Reading a nanobody interface on a phage head-tail adaptor

The starting design is a nanobody that sits against strands and loops of a phage head-tail adaptor from Corynebacterium. All structures and binding outcomes here are computed predictions, not measurements.

Target: MIFTERITILRARIVDGEYGGKEEDWTNPVEIPVTFPVSVQPVGSEETESAASHQVSDKWRVFSEPPNLIEELRPTDRVRVDTWGGIELDVAARPLHWRTEFLAHTECDLEVIRGARRN

Starting nanobody: QVQLVESGGGSVQAGGSLRLSCVASGDTFSIRIYGWFRQAPGKEREGVAALVLSVGYTYYADSVKGRFTVSLDNAKNTVYLQMNSLKPEDTALYYCAAITEYNELGGVVEGFDYWGQGTQVTVSA

Here is the predicted structure of the unmutated complex.
């Protein structure tokens, strides 16, 4: 596993909604750069033939390079992969932080943004 | 619950090799990380190697990198530590350890919860 990617956490601003509740506003998200390299890996059940495939994996997983933790990452955030031309992914599950001394790292599932508004 | 039993320790001359084994039993599907630790007399226990099962990521302490290799036999629920080019400084009690998915406390894992009783490795000059 090689840690060569750079990512930025994207966080919606919270605004008042039409019905008196709170809503996420993604028009100008808070940007939190991650200051250390990470690895972003595809998580797919099938490895298809490269020659026939123009499809991008729907699911990804980010790993921070030990001993770094991505402590600011929240389940409701998005992640922009800066080294991939700024492709954005949703955080798909709660980040898992391993705080073991020599193996400290964060891993987190990511997924392609499907256009649905997040609650 | 997970139980871990180490074996393969012994005495060897410097430059020699040993392979430690750690057999896991119980709820082995829940294991996410295996670790090898060692403790020399009068010293604090230190991490030696680890294997993150989800992606096969391996970690080694600088003092053993290039000499030790961690591997897993899933069919036997056995993790190995191959130790080559052994030095007297490698003399220690070696422990197998594991982290399970049930160790998560709100997305945070603080350390290894399951430990074997250890196997002694002695390297003579």
């Amino acid at each position: 596993m090689i840690f060569t990617e750079r990512i930025t956490i994207l966080r919606a601003r919270i605004v008042d909604g039409e019905y008196g509740g709170k809503e996420e506003d993604w028009t100008n998200p808070v940007e939190i750069p991650v200051t250390f390299p990470v690895s972003v890996q595809p998580v797919g059940s099938e490895e298809t033939e490269s020659a026939a495939s123009h499809q991008v994996s729907d699911k990804w997983r980010v790993f921070s390079e030990p001993p770094n933790l991505i402590e600011e990452l929240r389940p409701t955030d998005r992640v922009r992969v800066d080294t991939w031309g700024g492709i954005e992914l949703d955080v798909a599950a709660r980040p898992l932080h391993w705080r073991t001394e020599f193996l400290a790292h964060t891993e987190c599932d990511l997924e392609v943004i499907r256009g649905a508004r997040r609650n | 619950q997970v139980q871990l039993v180490e074996s393969g320790g012994g005495s060897v001359q410097a430059g020699g090799s040993l392979r430690l084994s750690c057999v896991a039993s119980g709820d082995t599907f829940s294991i996410r990380i295996y670790g090898w630790f060692r403790q020399a007399p009068g010293k604090e226990r230190e991490g030696v190697a680890a294997l993150v099962l989800s992606v096969g990521y391996t970690y080694y302490a600088d003092s053993v990198k290039g000499r030790f290799t961690v591997s897993l036999d899933n069919a036997k629920n056995t993790v190995y530590l191959q130790m080559n080019s052994l030095k007297p400084e490698d003399t220690a009690l070696y422990y197998c350890a594991a982290i399970t998915e049930y160790n998560e406390l709100g997305g945070v894992v603080e350390g290894f919860d399951y430990w074997g009783q250890g196997t002694q490795v002695t390297v003579s000059a």

Numbering runs sequentially along each chain. The nanobody's CDR3 lies along a target strand, with G107 and V109 making backbone hydrogen bonds to the target's H97 and R99. CDR1 rests on the target's W98, while CDR2 covers the target's F102 and L103 and reaches its F3, F63 and P66. Every swap is in the nanobody, and each variant is made from and compared with the working design, the best so far.

Is F29S/E110K a good idea or a bad idea for binding? Neither, really: predicted binding holds steady. Position 29 in CDR1 has no lasting contact before or after, and position 110 in CDR3 only grazes the target's R99 with either charge. Both seem peripheral, and the starting design stays as the working design.

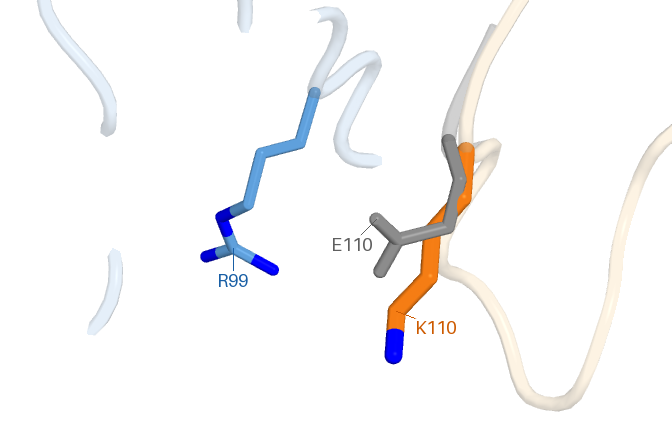
E110K beside the target's R99, with the old side chain gray, the new one orange and target residues blue. The close-ups each come from a single predicted structure, whose polar contacts are dashed; only those that persist from model to model count as bonds in the text.

What is the expected affinity change for S54D/V108A? A decrease, so both swaps are dropped. S54 in CDR2 brushes the target's R61, F63 and E107, and V108 in CDR3 lies against the target's H97 and R99. The variant has no reliable pose, so explanations are tentative: aspartate may be repelled by the target's E107, and alanine may leave too little packing.

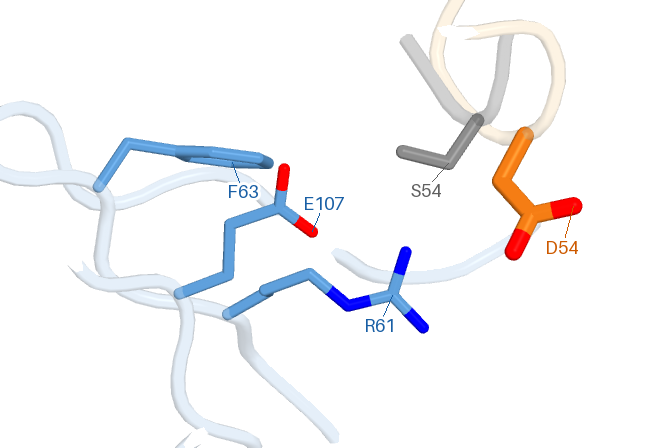
S54D with the target's R61, F63 and E107.

Is I33Y/Y59V bad news for binding? No, it is predicted to be neither good nor bad. In CDR1, Y33 keeps the contact with the target's W98 and trades L103 for a hydrogen bond to the target's E107. In CDR2, V59 still touches the target's F102 and L103 but lacks tyrosine's hydrogen bond to the F102 backbone. Gains and losses may cancel, and the pair is not kept.

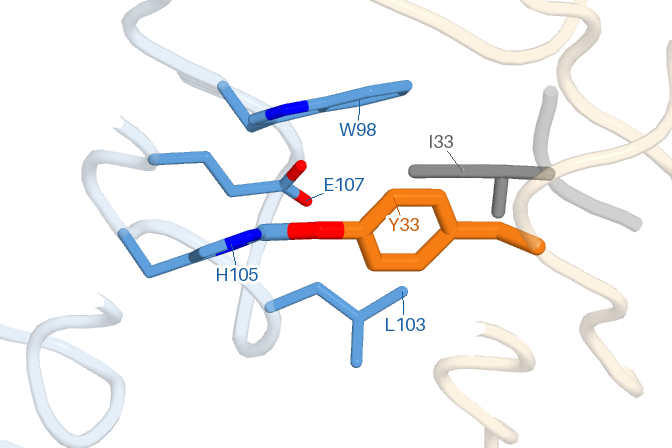
I33Y with the target's W98, L103, H105 and E107.

Good idea or bad idea: I99G/E110R? Neither, as modelled binding stays about level. Glycine gives up most of the packing that CDR3's I99 has on the target's W98, while R110, like the glutamate, only skims the target's R99 and T100. The nanobody's V109 picks up the target's L96, perhaps compensating. The working design is unchanged.

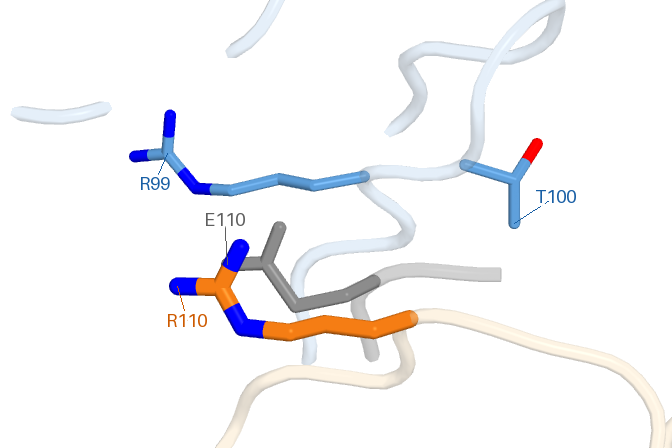
E110R near the target's R99 and T100.

How is affinity expected to change with G106R/F112H? It falls, and the variant is set aside. In the working design's CDR3, G106 sits at the fringe of the target's R94 and F112 rests on the target's T100. No dependable pose emerges for the variant. Arginine could bring like charges together, and histidine offers less hydrophobic surface than phenylalanine.

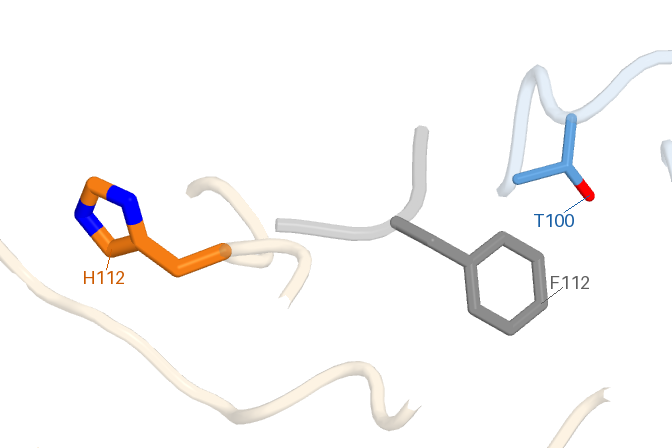
F112H, laid onto the earlier design's pose, with the target's T100.

Does G107S/F112V spell bad news for binding? Yes, the prediction worsens, and neither swap stays. With the pose uncertain, the cause can only be inferred. Serine adds a side chain where G107 bonds to the backbone of the target's H97, and valine removes the ring that covers the target's T100.

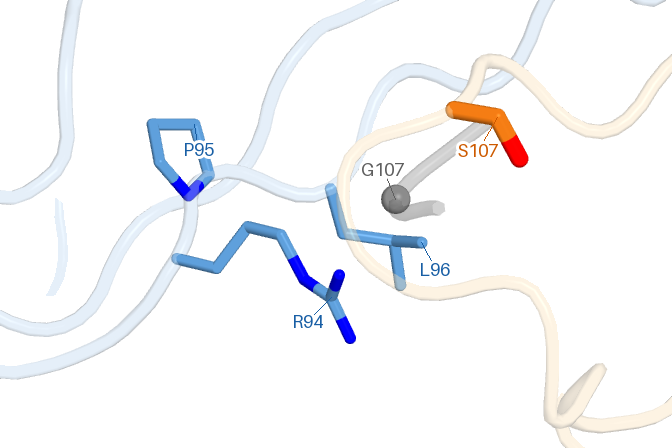
G107S, laid onto the earlier design's pose, with the target's R94, P95 and L96.

Would V55R/Y59N be a good idea or a bad one? A bad one: predicted binding drops, and the pair is discarded. V55 in CDR2 touches the target's M1 and F63, and Y59 lies on the target's F102 and L103. The variant cannot be placed with confidence, but charged and polar replacements plausibly suit these greasy surfaces poorly.

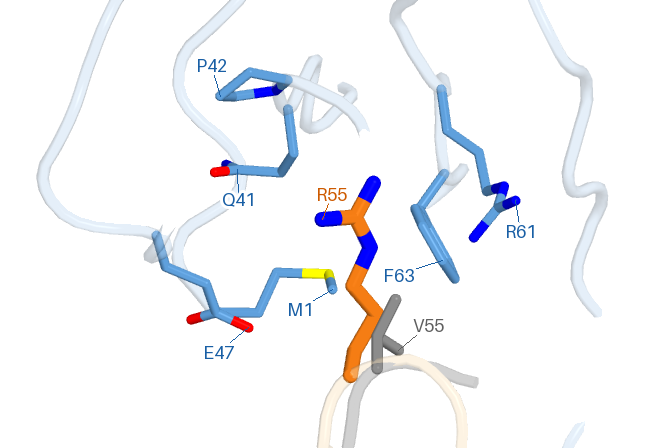
V55R among the target's M1, Q41, P42, E47, R61 and F63.

What should R32Q/Y57K do to expected affinity? Lower it, so the working design stands. R32 in CDR1 leans on the target's W98, and Y57 in CDR2 on the target's F3 and P66. Glutamine loses the positive charge that can favor a tryptophan ring, and lysine brings charge to a nonpolar patch. Either might matter, though the variant has no trustworthy pose to show it.

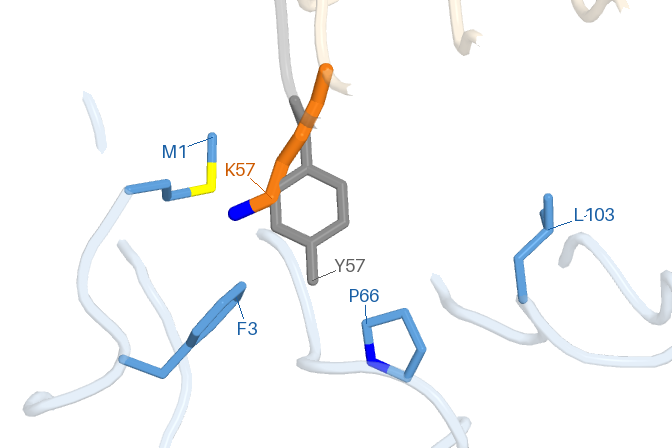
Y57K with the target's M1, F3, P66 and L103.

Is Y57L/V108L bad news for the nanobody? Yes, computed binding weakens, and the swaps are left behind. Both side chains are hydrophobic, yet no convincing pose results. Leucine's shape may fit poorly on the target's F3 and P66, or on its H97 and R99, where the β-branched valine suits an extended backbone.

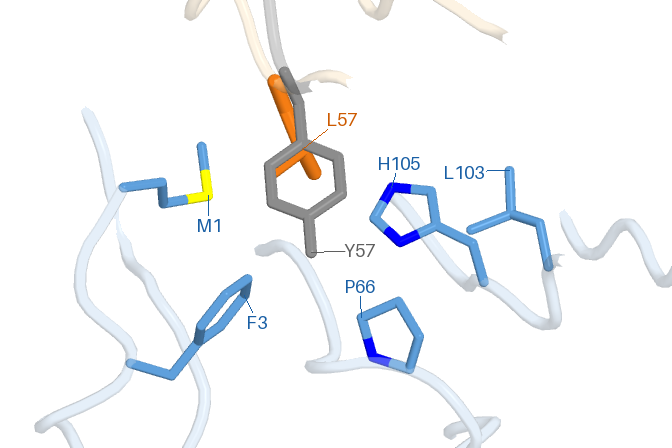
Y57L with the target's M1, F3, P66, L103 and H105.

A50R/Y59H: good idea or bad idea? Bad idea: predicted binding drops sharply, and the variant is rejected. CDR2's A50 and Y59 both press on the target's F102 and L103. The variant finds no credible pose. A long, charged arginine probably crowds the space that alanine fills, though histidine may share the blame.

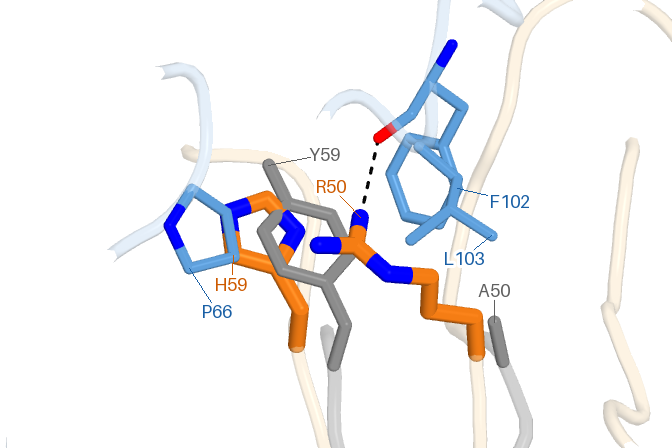
A50R and Y59H with the target's P66, F102 and L103.

What is the expected affinity change for V52I/F112W? An increase, and this becomes the working design. In CDR2, the longer I52 keeps valine's contact with the target's L103 and also reaches H105. W112 still covers the target's T100 and now hydrogen bonds to it and to the backbone of the target's E101, which phenylalanine's ring cannot do. The nanobody's framework R45 also gains a salt bridge to that glutamate. Both swaps may contribute.

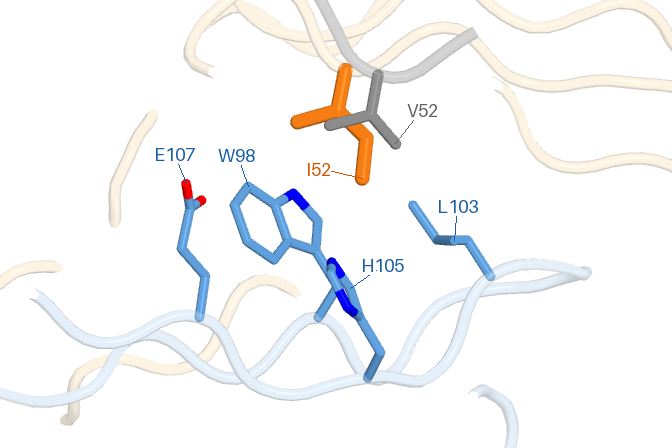
V52I with the target's W98, L103, H105 and E107.

Is V108I/W112F bad news for binding? Yes, it is predicted to bind less well, so V108 and W112 stay. Returning to phenylalanine removes the hydrogen bonds to the target's T100 and E101, and the nanobody's R45 loses its salt bridge. That supports a role for tryptophan, but I108 also loses valine's contact with the target's H97, so the cost cannot be assigned to either alone.

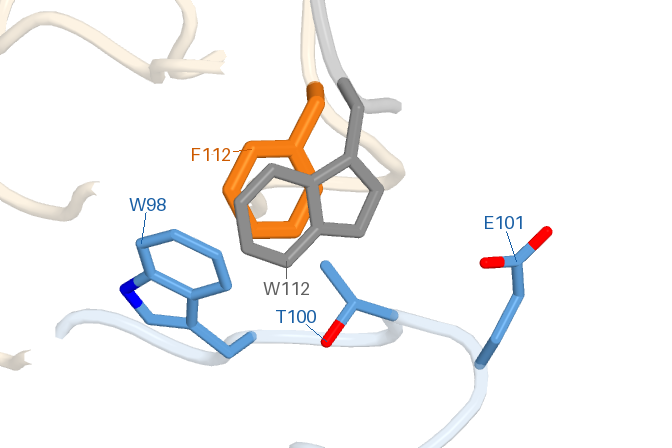
W112F with the target's W98, T100 and E101.

Is I99K/G107S a good or a bad idea? A bad one, with lower predicted binding, and it is not adopted. K99 keeps the target's W98 but loses T100, which isoleucine touches in the working design. S107 merely brushes the target's P95 and H97, without glycine's backbone hydrogen bond. Both variants carrying this serine fare worse, which suggests, without proving, that the position needs glycine.

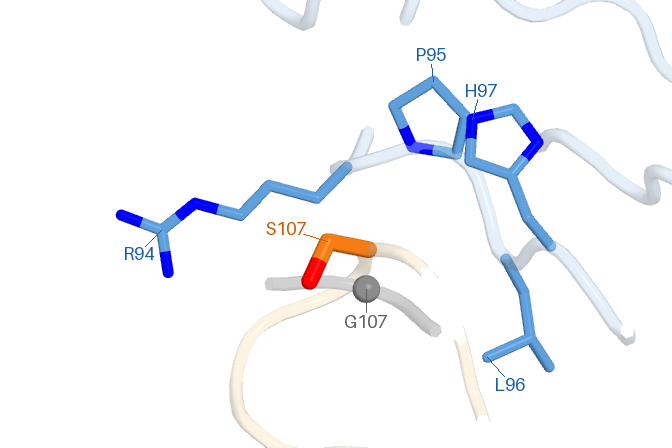
G107S beside the target's R94, P95, L96 and H97.

What affinity change is expected from V55L/I99L? A large increase, and both swaps enter the working design. V55 by now rests only on the target's F63, whereas L55 spans the target's I2, F3 and F63, and the nanobody's Y57 also gains I2. L99 touches the target's W98 and T100 just as isoleucine does. Fuller coverage of the hydrophobic patch is the likelier explanation, although neither swap is tested alone.

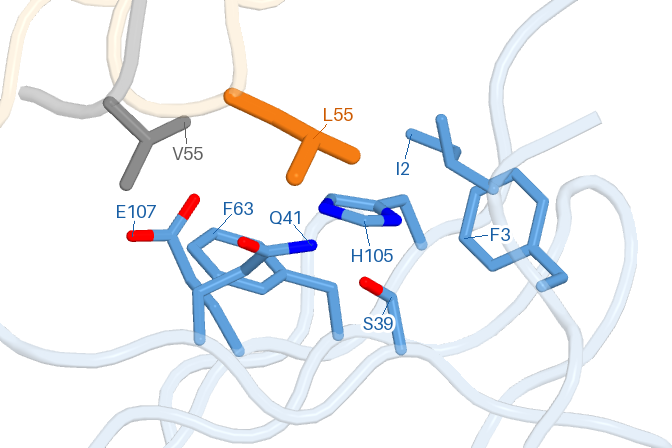
V55L among the target's I2, F3, S39, Q41, F63, H105 and E107.

Is Y57I/T58R bad news for binding? No, it is predicted to be good news, and both swaps are kept. I57 holds the target's F3 and P66 but lets go of I2, while neighboring position 58 makes no lasting contact as threonine or arginine. Around them, the nanobody's L55 trades the target's F3 for Q41, its Y59 gains the target's P67, and its E101 gains the target's W98. A subtle repacking may help, but the contacts do not clearly explain the gain.

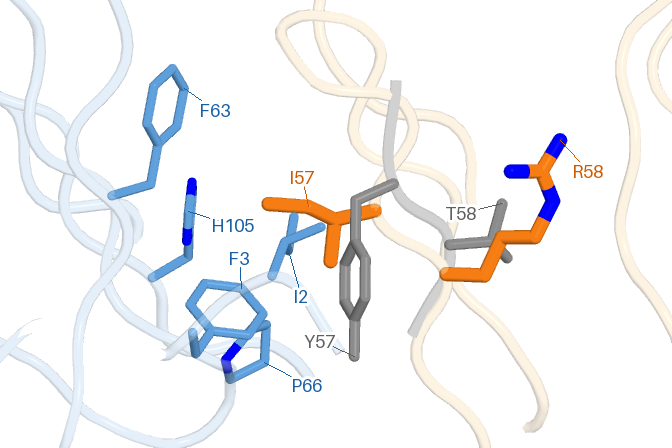
Y57I and T58R with the target's I2, F3, F63, P66 and H105.

The best design overall carries V52I/V55L/Y57I/T58R/I99L/F112W. It has a confidently modelled interface and is predicted to bind far better than the start.

Final nanobody: QVQLVESGGGSVQAGGSLRLSCVASGDTFSIRIYGWFRQAPGKEREGVAALILSLGIRYYADSVKGRFTVSLDNAKNTVYLQMNSLKPEDTALYYCAALTEYNELGGVVEGWDYWGQGTQVTVSA

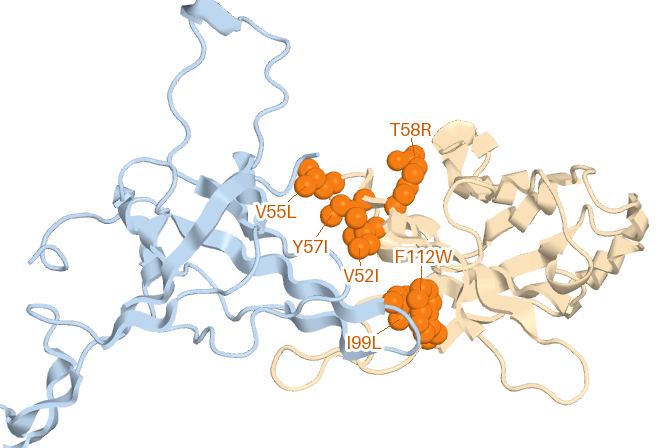
The final complex, with the target pale blue, the nanobody pale orange and side chains that differ from the start as orange spheres.

For this target, the predictions favor a CDR3 that bonds backbone to backbone with the target's H97 and R99, using G107, V108 and V109. They favor tryptophan at nanobody position 112, to pack and hydrogen bond at the target's T100 and E101, with framework R45 supplying a salt bridge. The nanobody's R32, I33 and L99 cover the target's W98. In CDR2, they favor well-fitted, largely nonpolar side chains: small A50, I52 and Y59 around the target's L103, L55 on the target's I2 and F63, and I57 on the target's F3 and P66.

Since swaps come in pairs, the cautions are inferences. The predictions argue against positive charge at nanobody positions 50, 55 and 57, serine at 107, replacing valine at 108 and smaller side chains at 112. Nanobody positions 29 and 110 appear to matter little.